Side-chain swaps in a minibinder against a WYL domain-containing protein

The target is a WYL domain-containing protein, with this sequence: MKILAEPIDAIVKFKGKEKPIPYKFRYSDAYGRLQEVRVDRILFCDEIKIAGIRALVYRCQSIVNGVEKLYELKYIVPECRWELYKM

The starting minibinder has this sequence: SERLAERLIQRVNEIGERMMREDGISEDEPEEDNPYLALQYLFARIMNRNRGLSVRERYELFVREAEKRKRKYGEAYGRMLEEIKRDLERILNQ

Predicted structure:
């Protein structure tokens, strides 16, 4: 599985002090085409530090065109930013 | 602060979700057929990709970019945009 550190646009539900819940996102594929993915299931979420910067890592599952996709979404907490990994 | 950015993002998403329900549009429909989702994505992109700007400046950039796209989208887009402006101005002026 290849690691993709791509910035993405995500639709995220914020509920007070709870961790953000990503619902849907879009990214540009290798051909520059915009792909949209619904987050079907969040398997777990871990907090990590990268060079002292807090991030939340979501292990996610979606069925895309009948194929199961496992991937990670990363939320860079101080930057309010989402990235796609491992798709 | 970035907590303010999260609060604004949440408010935009709530407006879009409500308008989708009122119009009978599923959240699962693709962006090209969902003007409310188009605005949610635009707001998220601007808030997430312009961190050198204050939250107020990012909001103002969003309004300019959303207005440019008004001709591409129909009346539903315009209604949502006006509600976003009204609600977010109120939050930003607290």
């Amino acid at each position: 599985m290849k690691i993709l550190a791509e910035p993405i646009d995500a639709i995220v539900k914020f509920k007070g002090k709870e961790k953000p819940i990503p619902y849907k996102f879009r990214y540009s594929d290798a051909y520059g085409r915009l792909q949209e993915v619904r987050v079907d299931r969040i398997l777990f979420c871990d907090e990590i530090k990268i060079a002292g910067i807090r991030a939340l890592v979501y292990r996610c599952q979606s069925i895309v065109n009948g194929v199961e996709k496992l991937y990670e979404l990363k939320y860079i907490v101080p930057e309010c930013r989402w990235e796609l990994y491992k798709m | 602060s970035e907590r303010l950015a999260e609060r604004l993002i949440q408010r935009v998403n709530e407006i879009g979700e409500r308008m989708m329900r009122e119009d009978g549009i599923s959240e699962d429909e693709p962006e090209e057929d969902n003007p409310y989702l188009a605005l949610q994505y635009l707001f998220a992109r601007i808030m997430n990709r312009n961190r050198g700007l204050s939250v107020r400046e990012r909001y103002e950039l969003f309004v300019r970019e959303a207005e440019k796209r008004k001709r591409k989208y129909g009346e539903a887009y315009g209604r949502m945009l006006e509600e976003i402006k009204r609600d977010l101005e109120r939050i930003l002026n607290q």

All structures and effects on binding are computed estimates, and none has been tested by experiment.

1. Problem: In helix 1, binder N13 hydrogen-bonds to the backbone of target V12, while binder E17 only grazes target K13. What does N13D/E17D do? Solution: The variant is predicted to bind far more weakly, and no reliable complex emerges. Aspartate lacks asparagine's hydrogen-bond donor, which may matter against a backbone, but the two swaps cannot be separated.

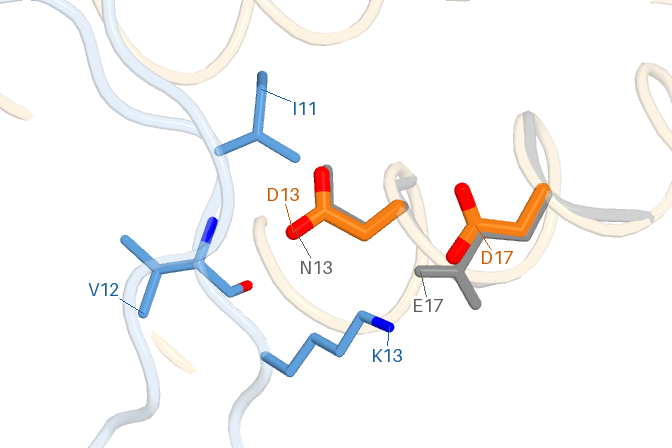
N13D/E17D on the earlier design's pose near target I11, V12 and K13, with old side chains gray, new ones orange and target residues blue. Each close-up shows one of several predicted models, with close polar atoms joined by dashes; only those that persist from model to model count as bonds in the text.

2. Problem: Binder Q10, in helix 1, rests on target F14 and hydrogen-bonds to its backbone. Binder loop residue E31 forms a salt bridge with target R26 and a backbone hydrogen bond to target E36. How does Q10R/E31K fare? Solution: It comes out far behind in the prediction, with its placement uncertain. Putting lysine where an acid paired with R26 plausibly turns attraction into repulsion.

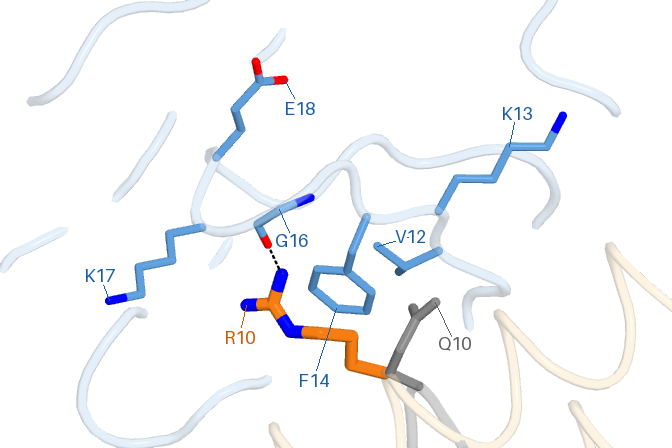
Q10R beside target V12, K13, F14 and G16.

3. Problem: Binder E2, in helix 1, touches target C80. Binder Y41, in helix 2, lies against target D9, I11, F25, R26 and E36, hydrogen-bonding to the last. What follows from E2M/Y41H? Solution: The design ranks far lower and has no dependable docked structure. The smaller, more polar histidine may cover tyrosine's broad patch poorly.

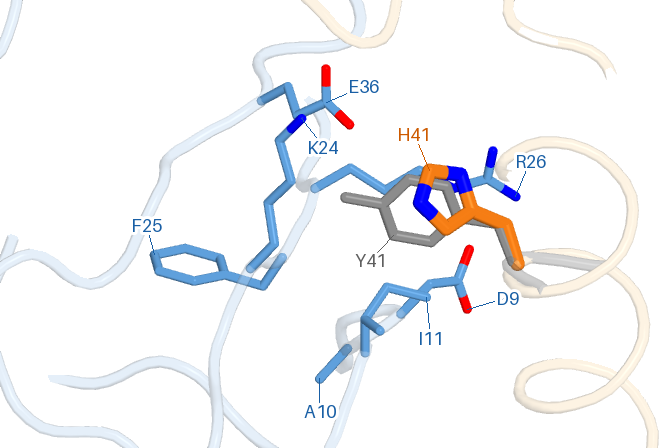
Y41H on the earlier pose, among target D9, I11, F25, R26 and E36.

4. Problem: Binder loop residue E29 makes a backbone hydrogen bond to target K24, and binder L37, in helix 2, sits against target I11 and K24. Does E29H/L37I help or hurt? Solution: It is expected to hurt badly, and the binder finds no convincing position. Isoleucine branches closer to the backbone than leucine, so shape may matter here, although E29H could also be responsible.

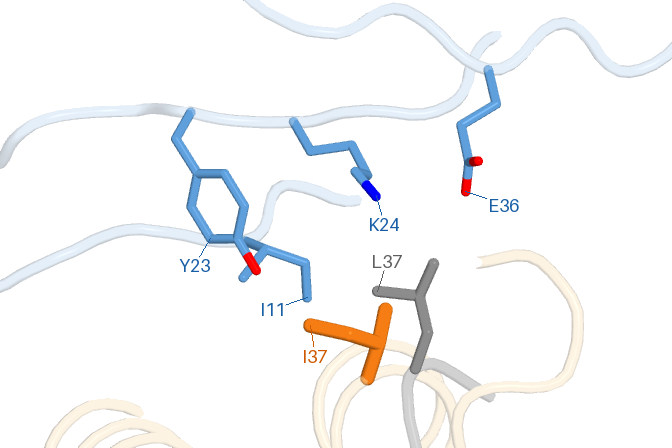
L37I near target I11, Y23, K24 and E36.

5. Problem: Binder loop residue D28 hydrogen-bonds to target Y23 and lies against target R38 in a salt bridge. Binder L37 touches target I11 and K24. What about D28V/L37K? Solution: The modelled interaction gets weaker, and its geometry is uncertain. Valine cannot make aspartate's polar contacts, and lysine would bring charge to a nonpolar spot beside the positive K24.

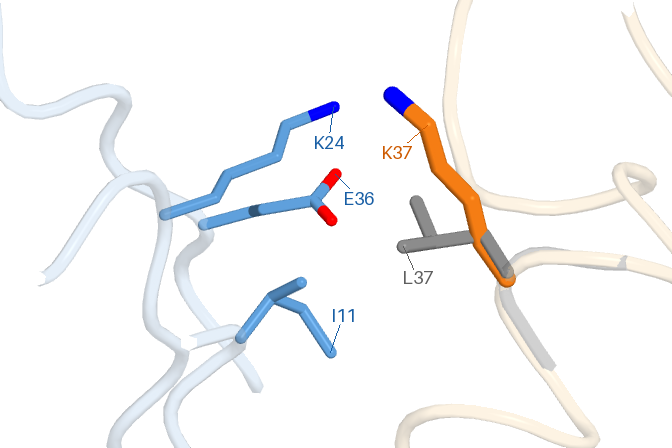
L37K on the earlier pose, beside target I11, K24 and E36.

6. Problem: Binder E31 pairs with target R26 but lies near the like-charged target E36, which hydrogen-bonds to binder Y41. What happens with E31F/Y41L? Solution: Predicted binding is about the same, so the starting design stays. Binder L41 retains contact with target D9, I11 and R26, while binder F31 covers target I11, K24, F25 and E36 and keeps the backbone hydrogen bond. The new ring may make up for the lost tyrosine contacts and salt bridge.

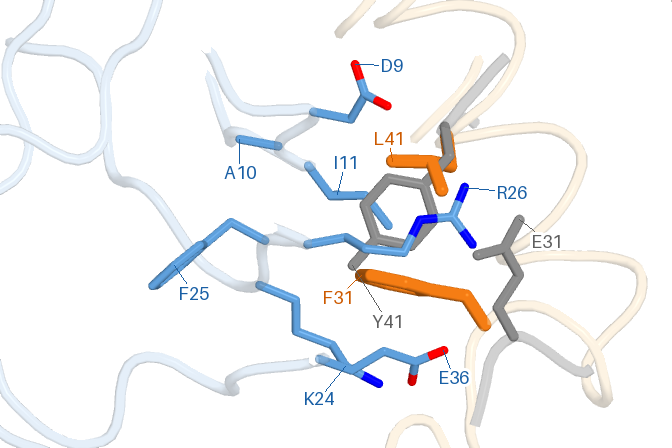
E31F/Y41L against target D9, I11, K24, F25, R26 and E36.

7. Problem: In helix 1, binder E6 touches target F14 and hydrogen-bonds to target Y75, while binder N13 bonds to the target V12 backbone. Where does E6Y/N13F rank? Solution: It ranks far lower, with no trustworthy arrangement of the chains. Phenylalanine cannot replace asparagine's hydrogen bond, and two large rings may crowd this face of the helix.

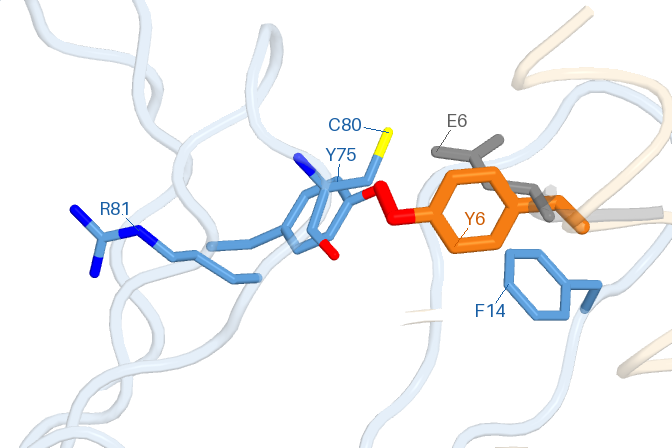
E6Y near target F14, Y75, C80 and R81.

8. Problem: Binder Q10 contacts the ring and backbone of target F14, and binder E31 pairs with target R26. What is the effect of Q10D/E31N? Solution: Much weaker binding is predicted, and the docking is unresolved. Asparagine gives up the salt bridge without offering the broad surface of phenylalanine, and aspartate may suit F14 poorly. Either could contribute.

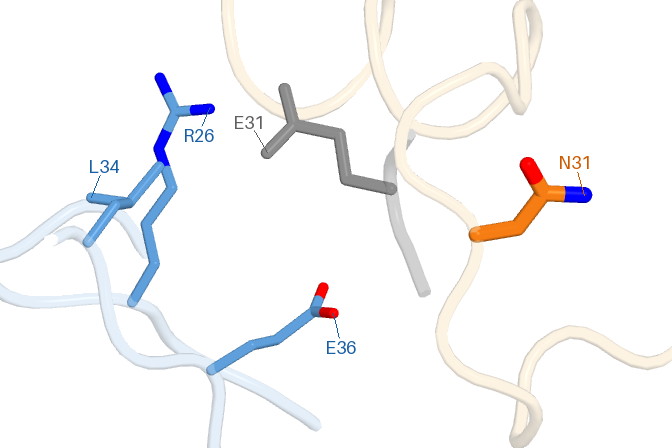
E31N on the earlier pose, near target R26, L34 and E36.

9. Problem: Binder E6 and Q10 both touch target F14, and they hydrogen-bond to target Y75 and the F14 backbone, respectively. How does E6R/Q10A compare? Solution: It is predicted to bind more tightly and becomes the best design so far. Binder R6 and A10 both still touch F14, but both hydrogen bonds disappear. Those bonds seem dispensable, though the contacts do not explain the gain.

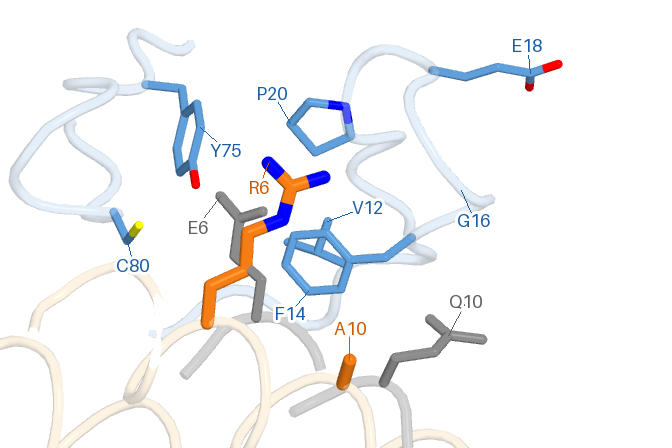
E6R/Q10A near target F14 and Y75.

10. Problem: Binder R6 now rests on target F14, while binder I84, in helix 4, has no lasting contact with the target. What does R6E/I84A do? Solution: It comes out ahead in the prediction and is carried forward, with A10 retained. The restored E6 touches target F14 and C80 and regains its hydrogen bond to Y75. Binder R3 also reaches target C80 and the V77 backbone, while binder R51 loses its packing against target E79. Better seating of helix 1 may explain the gain, but A84, still without steady target contact, could act indirectly.

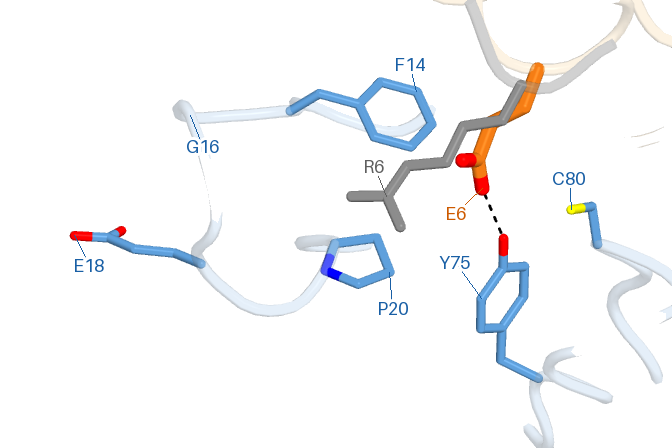
R6E beside target F14, Y75 and C80.

11. Problem: In helix 1, binder A5 makes no regular target contact, and binder A10 touches target F14. What comes of A5L/A10K? Solution: The ranking is essentially unchanged, and neither swap is kept. Binder K10 stays on F14 and binder L5 reaches target C80, but binder E2 and R3 leave C80, and R3 loses its bond to target V77. The gains and losses may simply cancel.

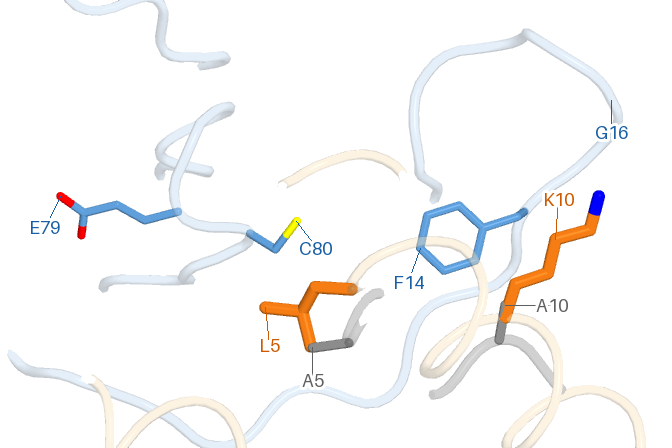
A5L/A10K near target F14, E79 and C80.

12. Problem: Binder E6 contacts target F14, Y75 and C80, and binder Y41 spans target D9, I11, F25, R26 and E36. How does E6A/Y41H fare? Solution: The modelled interaction gets much weaker, without a credible bound structure. Histidine at 41 has now accompanied two steep drops, which casts suspicion on it, although alanine also removes the side chain that bonds to Y75.

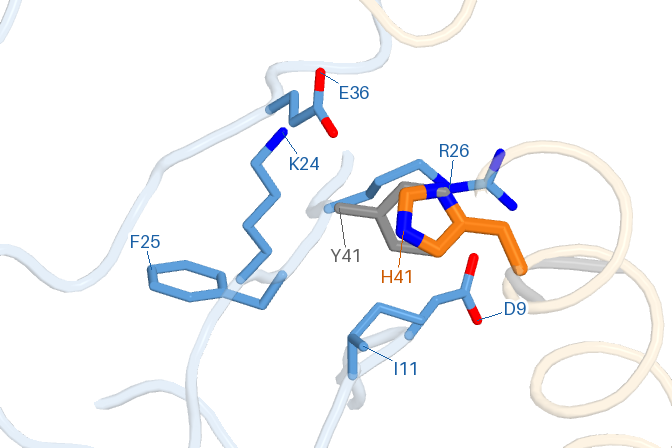
Y41H on the earlier pose, facing target D9, I11, F25, R26 and E36.

13. Problem: Binder loop residue N34 has no stable target contact, while binder L37 lies on target I11 and K24. Is N34S/L37E expected to help or hurt? Solution: It is expected to hurt greatly. Binder S34 also makes no steady contact. Binder E37 still touches I11 and forms a salt bridge with K24, but sits near the negative target E36. Binder E27 loses its backbone bond to K24, and binder D28 loses its bond to target Y23 and its packing on target R38. The new charge pair may come at the cost of unsettling the loop.

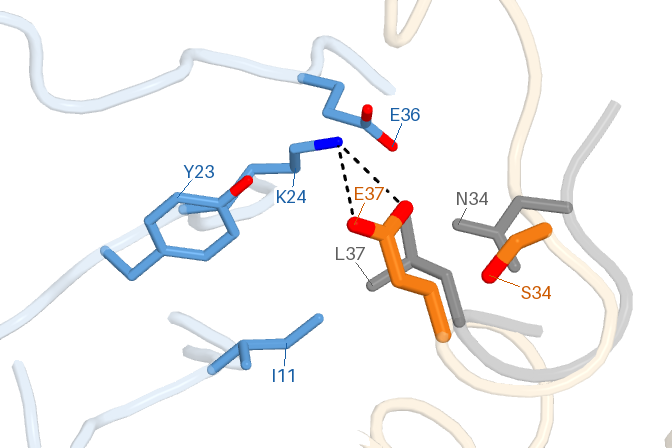
N34S/L37E with target I11, Y23, K24 and E36.

14. Problem: Binder R3, in helix 1, touches target C80 and bonds to the target V77 backbone. Binder R45, in helix 2, forms a salt bridge with target D9, close to the positive target R26. What does R3D/R45I bring? Solution: The variant ranks far lower and cannot be placed reliably. Neither replacement has arginine's reach or hydrogen-bond donors, so two separate anchors are probably lost together.

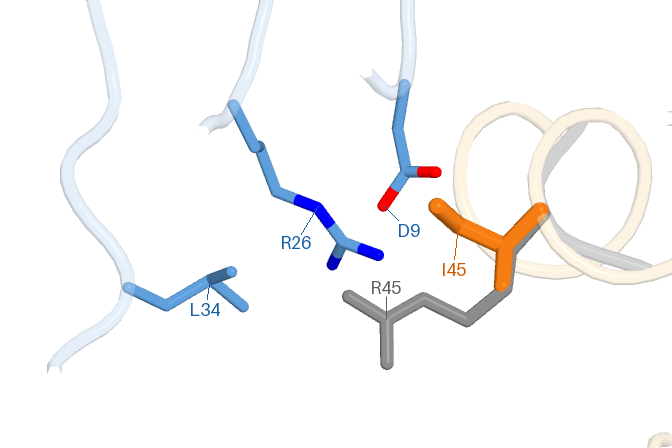
R45I on the earlier pose, near target D9, R26 and L34.

15. Problem: Binder loop residue P30 only brushes target K24 and E36, while binder L37 presses on target I11 and K24. What happens with P30I/L37V? Solution: It is predicted to bind far more weakly, leaving the complex ill-defined. Valine may be too short to fill leucine's place, and removing proline may loosen the loop.

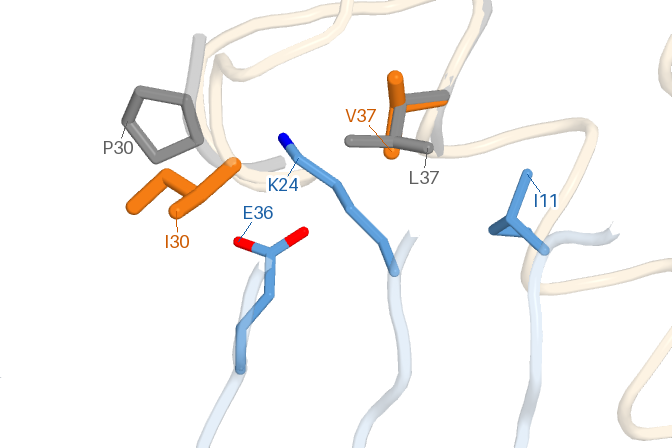
P30I/L37V on the earlier pose, near target I11, K24 and E36.

16. Problem: Binder E31 pairs with target R26 and bonds through its backbone to target E36, and binder L37 meets target I11 and K24. How does E31P/L37Y compare? Solution: It falls far behind in the prediction, with no settled binding mode. Proline has neither a charge nor a backbone NH, and tyrosine may be too bulky. Every replacement of L37 so far has ranked lower, though always alongside another swap.

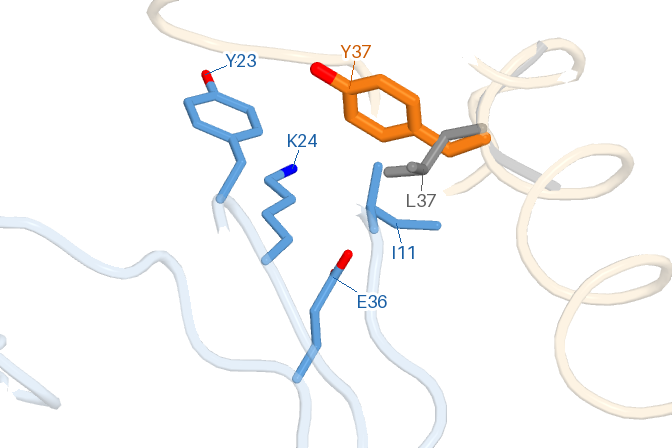
L37Y on the earlier pose, beside target I11, Y23, K24 and E36.

17. Problem: Binder E29 bonds through its backbone to target K24, and binder R49, in helix 2, forms a salt bridge with target D9. What is the result of E29R/R49H? Solution: The modelled interaction gets weaker. Binder R29 keeps the backbone bond, but binder H49 only skims target P7 and D9, and binder E32 comes near the like-charged target E36. The lost salt bridge is a plausible cause, though the charge reversal at 29 may contribute.

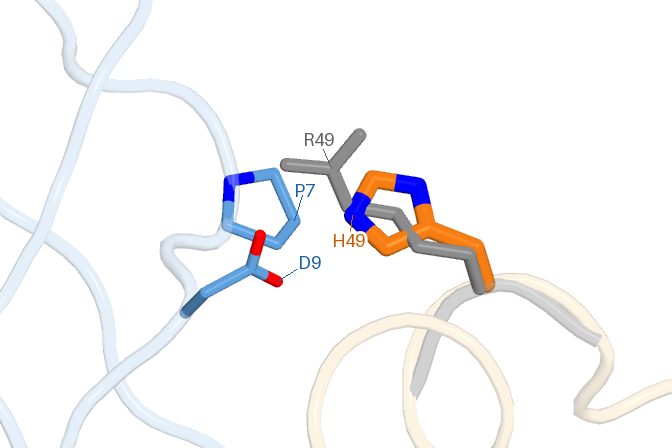
R49H near target P7 and D9.

18. Problem: Binder A10 touches target F14, and binder Q40, in helix 2, touches target I11. What does A10K/Q40M do? Solution: Tighter binding is predicted, making this the best design so far. Binder K10 and M40 keep the same partners. Binder E17 gains a salt bridge with target K13 and a hydrogen bond to target Y23, while binder D28 loses its bond to Y23 and binder E31 nears the like-charged target E36. Nonpolar methionine plausibly suits I11 better than glutamine does. A10K brought no net gain alongside A5L, which points toward Q40M without isolating it.

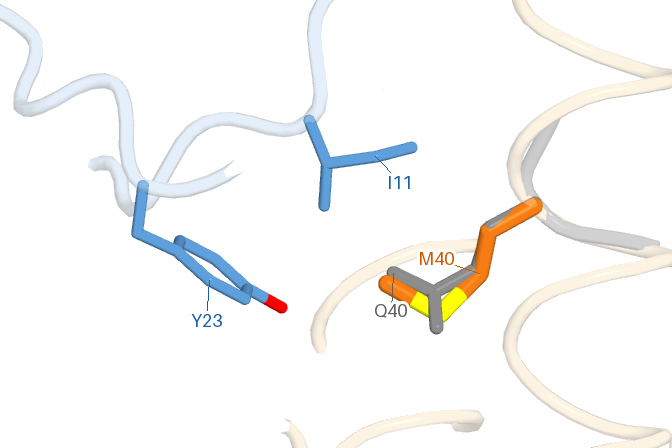
Q40M beside target I11 and Y23.

19. Problem: Binder D28 and E31 form salt bridges with target R38 and R26, respectively. Where does D28Y/E31Q rank? Solution: It ranks far lower and is not kept. Binder Y28 lies against target Y23 and R38, while binder Q31 hydrogen-bonds to R26, touches target E36 and keeps its backbone bond there. Both salt bridges are gone, and these neutral contacts apparently do not compensate.

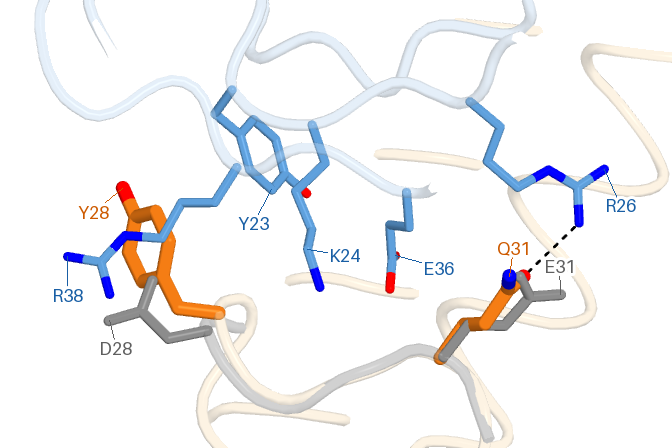
D28Y/E31Q with target Y23, R26, E36 and R38.

The best design overall comes from trial 18. It differs from the start by Q10K/Q40M/I84A and is predicted to bind far more tightly, with a confidently modelled interface. Its sequence is: SERLAERLIKRVNEIGERMMREDGISEDEPEEDNPYLALMYLFARIMNRNRGLSVRERYELFVREAEKRKRKYGEAYGRMLEEAKRDLERILNQ

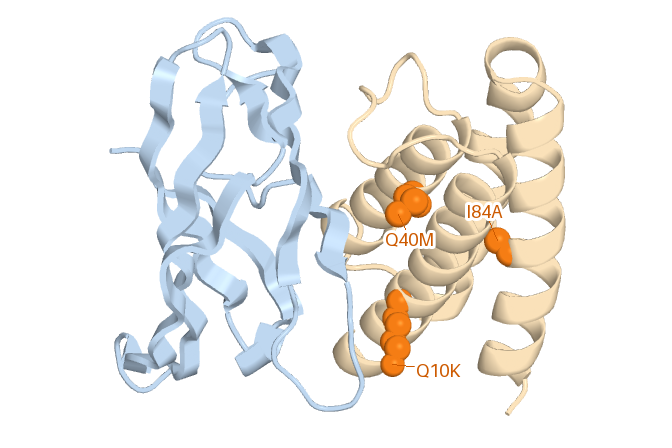
The whole final complex, with the target pale blue, the binder pale orange and side chains that differ from the start as orange spheres.

What does this target want from a binder? Since the swaps come in pairs, preferences at single positions remain inferences. The predictions favor a largely nonpolar cover for target I11, made of binder L37, M40 and Y41. Leucine is the only residue to fare well at 37, whereas leucine at 41 holds level when paired with F31.

Around this patch, they favor complementary charges: binder E17 and E27 by target K13, binder D28 by target R38, binder E31 by target R26, and binder R45 by target D9. Binder R49 is also worth keeping, although its salt bridge is not a steady feature of the final model. The binder loop should preserve its backbone bonds to target K24 and E36.

Along helix 1, the predictions favor binder R3 and E6 near target Y75 and C80, alanine or lysine at 10 against target F14, and N13 at the target V12 backbone. They argue against replacing L37, placing histidine at 41, adding large rings at both 6 and 13, or removing both loop acids at 28 and 31.